# Designing a minibinder for a flavin reductase family protein

The target is a flavin reductase family protein from the TACK group.

Target sequence: MLQGPNKVKVSLPPKLEFHFPCPIVLVTCGDIKRNNIIAIGAISHACIDPPMLGIAIGHARHSYKIIAASDGFVVNVPRGNQVKIVDFCGNFSGKNLDKFAACKLTAARSQKVSAPQILEFPINIECAMRERLNLGSHDFFFGEIVAIHVDESILDKSGKIDKTKLDPMTAFKESYWSLGEPLLSFGSTKSL

Starting binder sequence: MEDKDNPEVMMKAYKEYKKIHPNFTEEILQKVLKGEATSEEKELFKKVATDYAKKFIFGEKVTA

Co-folded model of the target and the binder:
Amino acid sequence: MLQGPNKVKVSLPPKLEFHFPCPIVLVTCGDIKRNNIIAIGAISHACIDPPMLGIAIGHARHSYKIIAASDGFVVNVPRGNQVKIVDFCGNFSGKNLDKFAACKLTAARSQKVSAPQILEFPINIECAMRERLNLGSHDFFFGEIVAIHVDESILDKSGKIDKTKLDPMTAFKESYWSLGEPLLSFGSTKSL
Amino acid sequence: MEDKDNPEVMMKAYKEYKKIHPNFTEEILQKVLKGEATSEEKELFKKVATDYAKKFIFGEKVTA
């Protein structure tokens, strides 16, 4: 019955899995004295004006009650050489472990929100809590971006983030992947 | 990916470090997974998890 590749669609169960590449970040919550780190793949741009991000947090997570009671959170963007820290933080609960200490990370005081930032991560985005939707097993939290901190070492001469110095990564099919070569610049359609 | 103790990772940590941490038993591991560990049992877990982090993240040797 099978013939050449991809002639017939197959139905899969309606389950949320890694059907496409996802962002992967570490979110910090709480305050400088009592905090936690959570690995998040369920993160999205949510709004341009006001600038907002959204994150999904499961009700069973140790960080859920912390974030739900907080004035905000910090999105810490990893570079590729920090992937083992990201994976460790996703596989150990902050209920039983001080992840800053275990990962040799520094909790730095944020400018606008109570949650610390991870000093060693090249980008820290402070988000003030604005809205929350109960979806089912997860709430979706909308945070307004109120401060952004970027390591000088990943900036180019013009003060913009240099993608090659950031070495960003994605999560897909239960693995972490570096980005390959750029395929096409935005707006290339205009060059026709 | 989560803020969650992964049973497979924790079982690997238990098996790899049980000779260094003989007081961290499989019973204590199961209590940690169920959220039933005492403060003393959590301290044992923290030592094992920290040793796991040293090797996994930093490539450090772990000894008694």

Every structure and outcome here comes from computational prediction, and none has been measured.

## 1. M1->W

The binder opens with a loop, where M1 rests against the target's I24 and Y176. Is M1->W predicted to harm or help the complex?

Result: Helpful, by prediction, and the substitution is kept. W1 lies against the target's F18, I24 and G90. A broad aromatic ring probably covers this largely nonpolar patch better than a slender methionine.

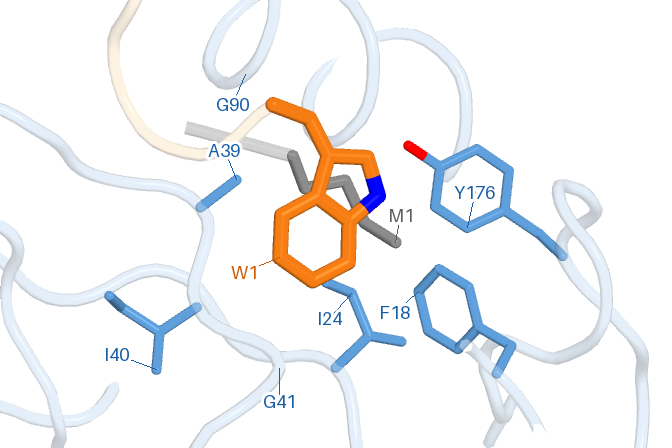
M1->W near target residues F18, I24, G90 and Y176, with the old side chain gray, the new one orange and the target's residues blue. Here and below, any dashes link polar atoms that lie close in one sampled model; the text counts only contacts that most of the models share.

## 2. Y17->F

Y17, in the binder's first helix, has no steady contact with the target. Could Y17->F give a tighter predicted hold?

Result: Yes, the modelled hold is tighter, and F17 is carried forward. It makes no steady target contact either, so the contacts leave this gain unexplained.

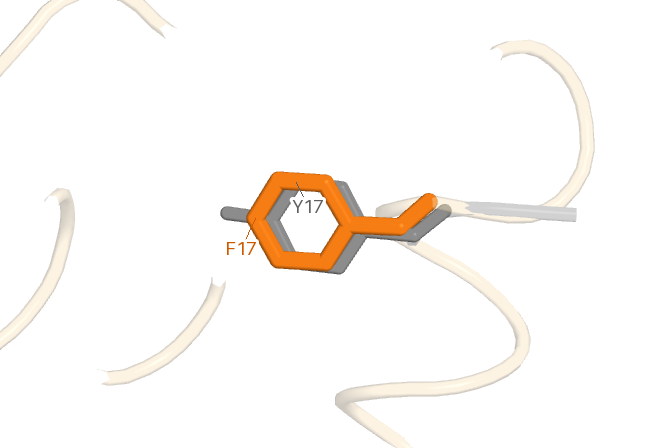
Y17->F, with no target residue close enough to be drawn.

## 3. K46->A

K46, in the binder's third helix, leans on the target's N96 and L97. Should K46->A be avoided?

Result: Yes, predicted binding drops, so K46 stays. Alanine only grazes those residues. Lysine's long hydrocarbon stem probably supplies packing that a methyl group cannot.

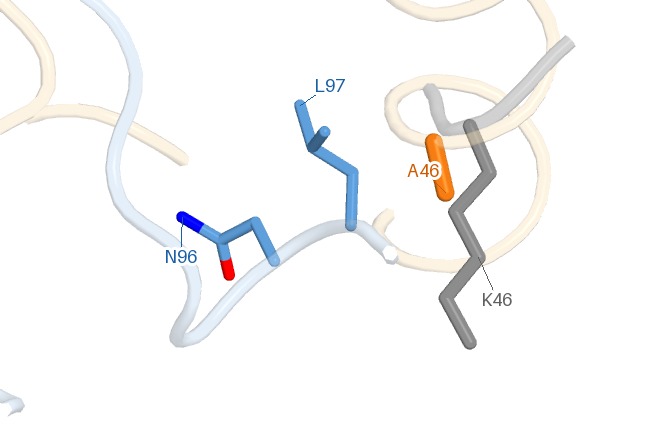
K46->A beside the target's N96 and L97.

## 4. W1->M and V48->A

In the best design so far, W1 sits against the target's I40, while third-helix V48 has no steady target contact. Would a candidate with W1->M and V48->A be expected to outcompete that design?

Result: No, it is predicted to lose by a wide margin. M1 returns to the target's I24 and Y176, and binder E2 loses a backbone hydrogen bond to target A39. Candidate 1 suggests that removing tryptophan contributes, but the share due to A48, which also lacks steady contact, is unknown.

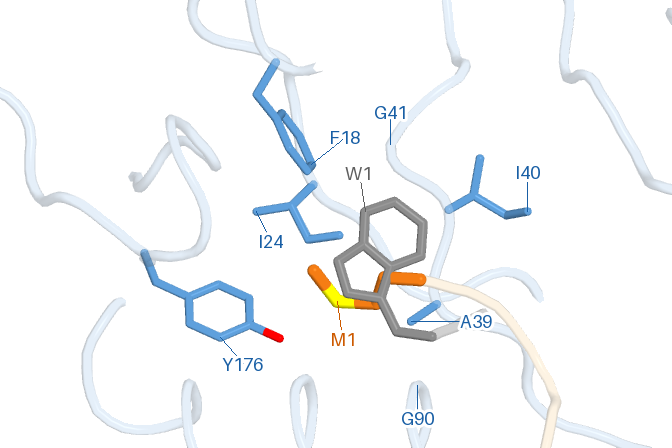
W1->M near the target's I24, I40 and Y176.

## 5. Y52->F

Y52, in the binder's third helix, packs against the target's F88 and F92. Can you tell whether Y52->F improves the predicted affinity?

Result: Computed affinity holds steady, and Y52 is retained. Phenylalanine meets the same partners, suggesting that the ring does the work and the hydroxyl adds little.

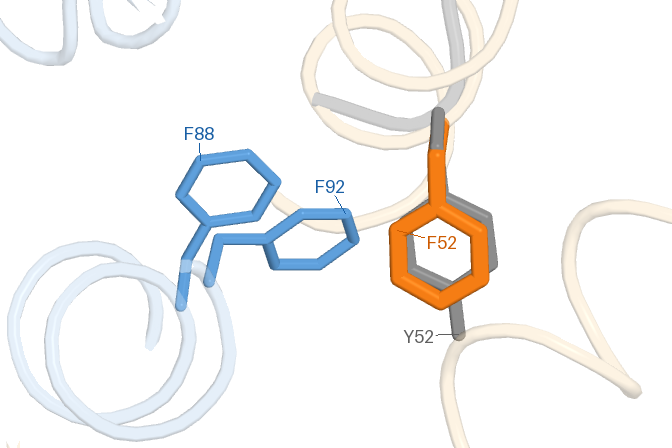
Y52->F beside the target's F88 and F92.

## 6. E60->S

E60, in the binder's closing loop, forms a salt bridge with the target's K104. Does E60->S cost anything in predicted binding?

Result: Yes, modelled binding weakens, so E60 stays. Serine makes no steady target contact, probably because it has neither the reach nor the negative charge to pair with that lysine.

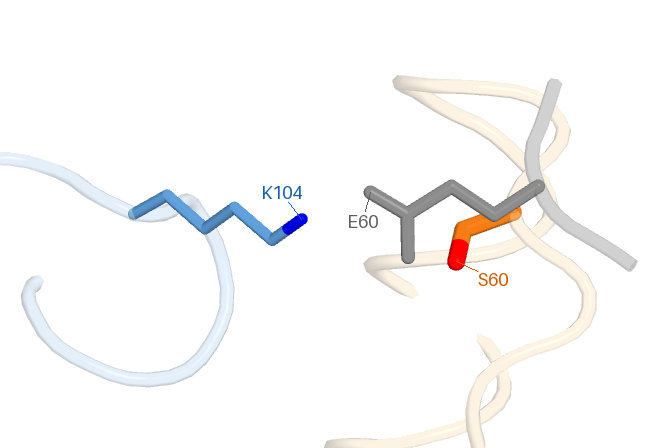
E60->S near the target's K104.

## 7. D3->H and M10->E

Binder loop residue D3 hydrogen-bonds to the target's N36, S63 and G94 backbone, packs against I38 and forms a salt bridge with K99. The binder's first-helix M10 rests on target F92. Are D3->H and M10->E together predicted to harm or help?

Result: Very harmful, by prediction, and neither is kept. H3 loses the polar network and merely brushes the target's R61 and G90. E10 still reaches target F92, but puts a charge against a nonpolar ring. Either substitution, or both, could explain the loss.

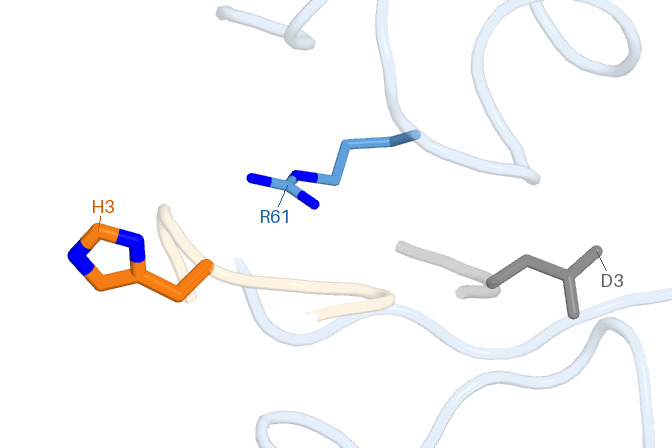
D3->H near the target's R61, with the old binder laid onto the new pose.

## 8. F45->Y

F45, in the binder's third helix, touches the target's F92 and N96. Could F45->Y tighten the predicted hold?

Result: No, the modelled hold stays similar, and F45 remains. Tyrosine keeps the contact with target N96 but leaves F92, suggesting that this position tolerates a hydroxyl and need not touch F92.

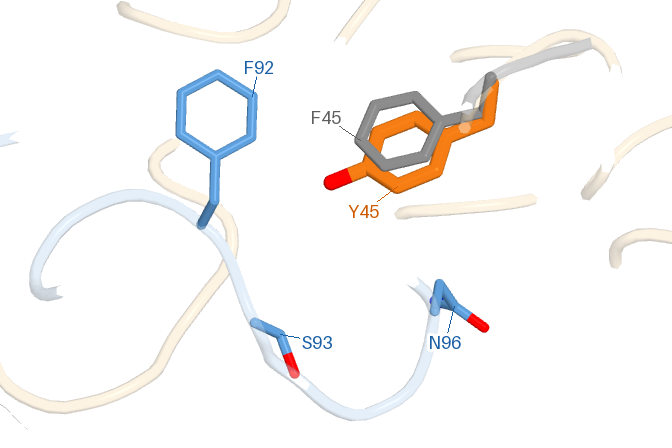
F45->Y beside the target's F92, S93 and N96.

## 9. K4->Q and A13->M

Binder loop residue K4 lies against the target's R61 and shares a backbone hydrogen bond with F92. The binder's first-helix A13 has no steady target contact. Should the pair K4->Q and A13->M be avoided?

Result: No, it boosts predicted binding, and both are carried forward. Q4 keeps the backbone bond and hydrogen-bonds to target R61, while M13 reaches target F92. Removing a positive charge beside arginine and adding nonpolar packing are both plausible benefits, but neither is tested alone.

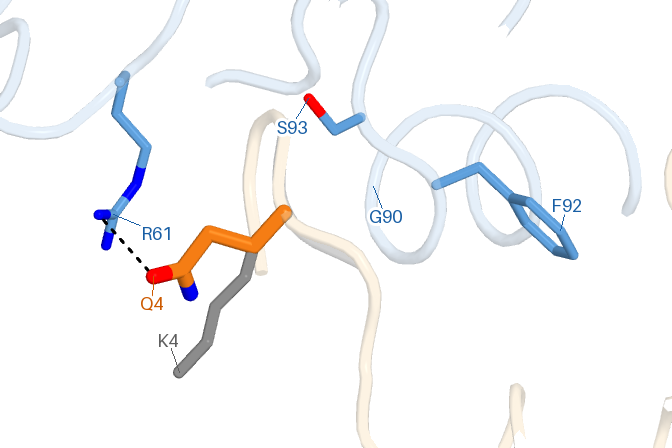
K4->Q near the target's R61, G90 and F92.

## 10. E2->Y

E2, in the binder's opening loop, forms a salt bridge with the target's R61, packs against I38 and makes backbone hydrogen bonds with A39 and G90. Would E2->Y be expected to outcompete the best design so far?

Result: No, it is predicted to lose heavily, so E2 stays. Tyrosine only skims the target's A39 and R61, and neighboring binder W1 slips off target A39 and I40. A bulky, uncharged ring probably unseats this stretch of loop.

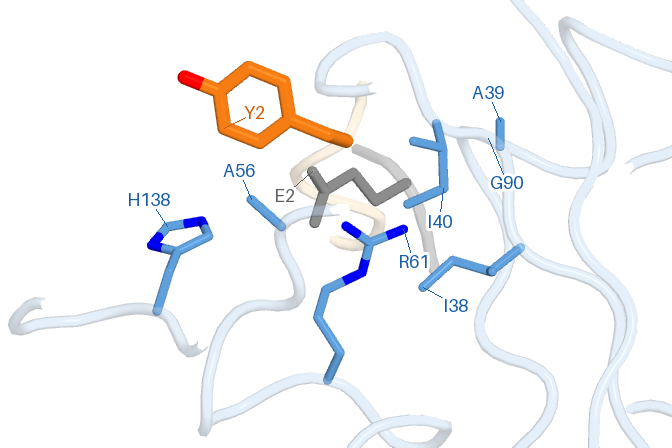
E2->Y among the target's I38, A39, R61 and G90.

## 11. F56->D

F56, in the binder's third helix, packs against K84 and F88 in a target helix. Would you say F56->D improves the predicted affinity?

Result: No, computed affinity drops, and F56 is retained. A hydrogen bond involving backbone, to target K84, replaces the packing. Binder A53 and I57 also lose contact with target A102 and C103, respectively. This surface seems to prefer nonpolar bulk, despite its lysine.

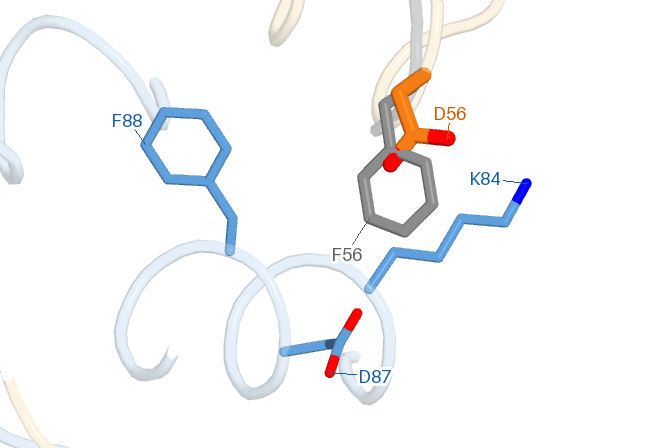
F56->D beside the target's K84, D87 and F88.

## 12. E2->D

Binder E2 pairs with the target's R61 while also engaging I38, A39 and G90. Does E2->D, which shortens the side chain by one carbon, cost any predicted binding?

Result: Yes, the predicted loss is large, and E2 stays. Aspartate keeps the salt bridge but loses the backbone bonds and the packing on target I38. Binder D3 also loses hydrogen bonds to target N36 and the S63 backbone. Glutamate's length probably lets it reach the arginine while the loop stays seated.

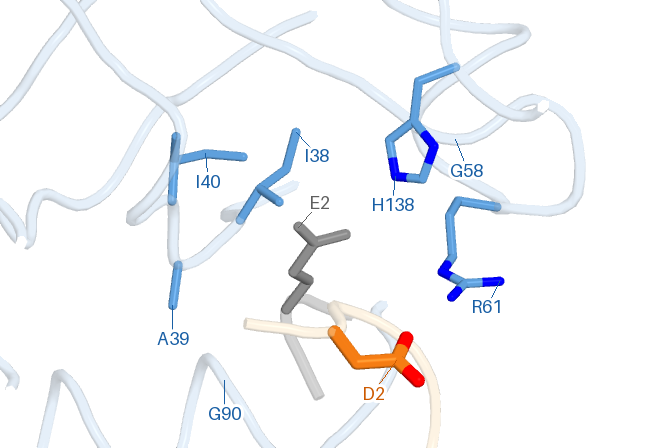
E2->D among the target's I38, A39, R61 and G90.

## 13. D3->L and V32->Q

Binder D3 sits in its polar network with the target's N36, S63, G94 and K99, while the binder's second-helix V32 touches target N96. Are D3->L and V32->Q together predicted to harm or help?

Result: The prediction is strongly harmful, and both are dropped. L3 makes only glancing contact with the target's A39, G90 and N91, and Q32 hardly reaches N96. Leucine's side chain cannot hydrogen-bond, which makes it a likely contributor, although the effects of the two substitutions cannot be separated.

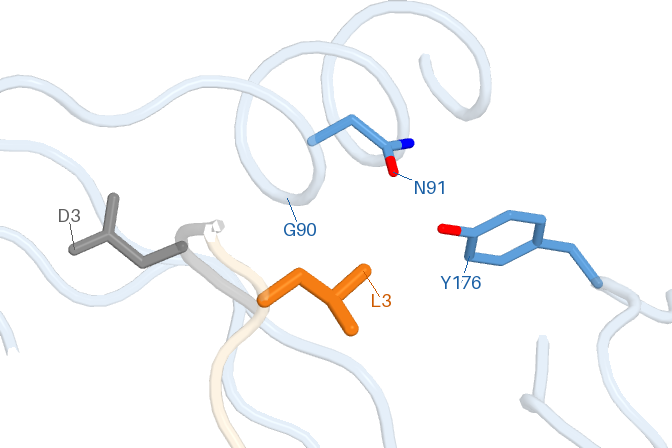
D3->L near the target's G90, N91 and Y176, with the old binder laid onto the new pose.

## 14. M10->N

M10, in the binder's first helix, packs against the target's F92. Could M10->N give a tighter predicted hold?

Result: No, the modelled hold is far looser, so M10 remains. Asparagine has no steady target contact, and binder W1 and E2 lose contacts too. A long nonpolar side chain on target F92 may help position the opening loop, which would also fit the outcome with glutamate in candidate 7.

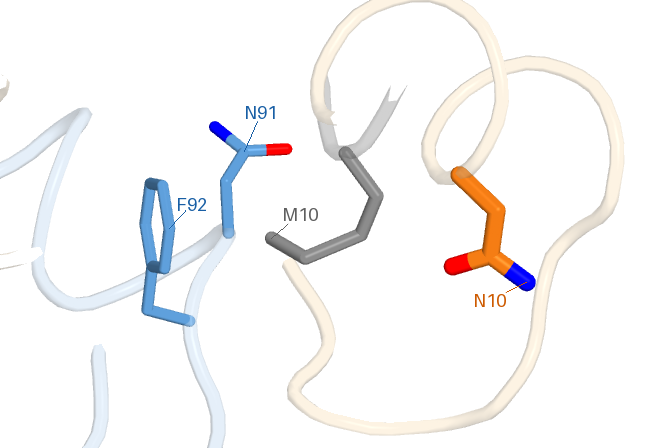
M10->N near the target's N91 and F92.

## 15. D5->S

Binder loop residue D5 rests on the target's S93, hydrogen-bonding to its backbone and to N96. Should D5->S be avoided?

Result: Yes, predicted binding falls sharply, and D5 is kept. Serine retains only the bond to target S93. Binder Q4 and N6 also lose their backbone bonds to target F92 and N91, so aspartate probably braces the neighboring loop.

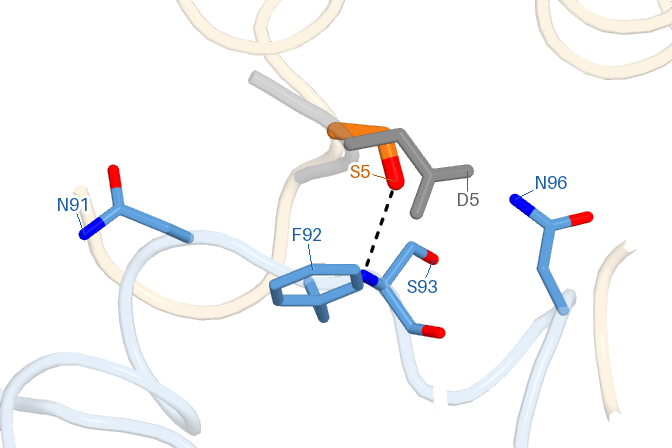
D5->S among the target's N91, F92, S93 and N96.

## 16. W1->Y

At the tip of the binder's opening loop, W1 now packs against the target's I24, A39, I40 and G90. Would W1->Y be expected to outcompete the best design so far?

Result: Plausibly not; they are evenly matched in prediction, and W1 stays. Tyrosine makes only light contacts, including with the target's I24, A39 and Y176. The contacts do not explain the tie, though both aromatics may offer coverage that methionine lacks.

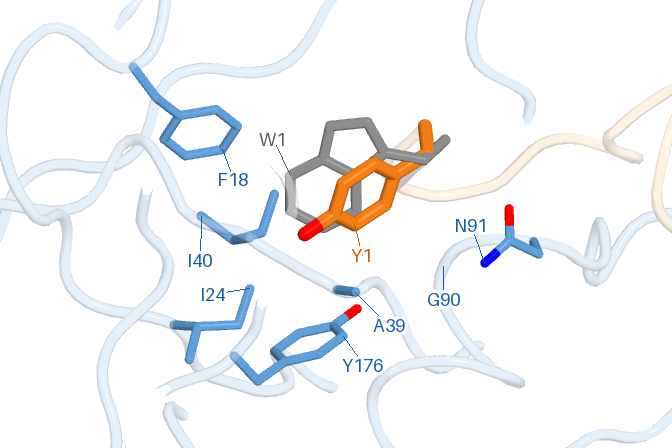
W1->Y near the target's I24, A39, I40 and Y176.

## What this target wants from a binder

The best design is candidate 9, which carries M1->W, K4->Q, A13->M and Y17->F. It is predicted to bind far better than the starting design, with a confidently modelled interface.

Final binder sequence: WEDQDNPEVMMKMYKEFKKIHPNFTEEILQKVLKGEATSEEKELFKKVATDYAKKFIFGEKVTA

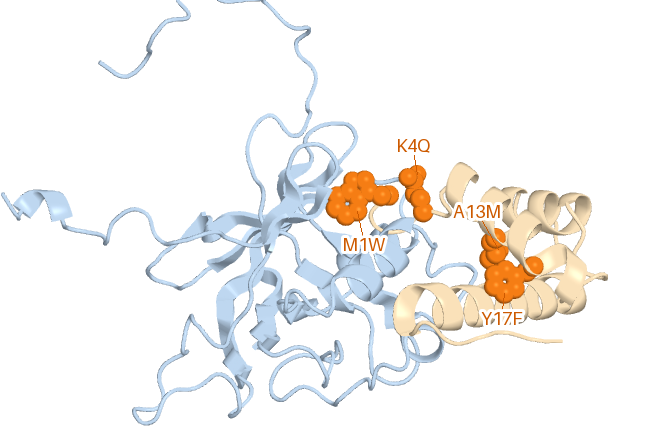
The whole final complex, with the target pale blue, the binder pale orange and the side chains that differ from the start as orange spheres.

The predictions favor a precisely fitted opening loop on the binder. It should have an aromatic at position 1, glutamate at 2 to reach target R61, and aspartate at 5 for target S93 and N96. Aspartate at 3 suits the polar site around target N36, S63 and K99, though its replacements come only in paired substitutions.

They also favor nonpolar packing on the target's F88 and F92, notably from binder M10, an aromatic at 52 and F56. Binder K46 supplies reach toward target L97, and E60 pairs with target K104. Binder Q4 and M13 are favored as a pair, and F17 helps without an evident contact. Phenylalanine and tyrosine fare alike at 45 and 52.

The predictions argue against shortening binder residues 2, 5, 46 or 60, putting a bulky ring at 2, or placing small polar side chains at 10 and 56. Keeping the charge is not enough at position 2, where length appears to matter as well.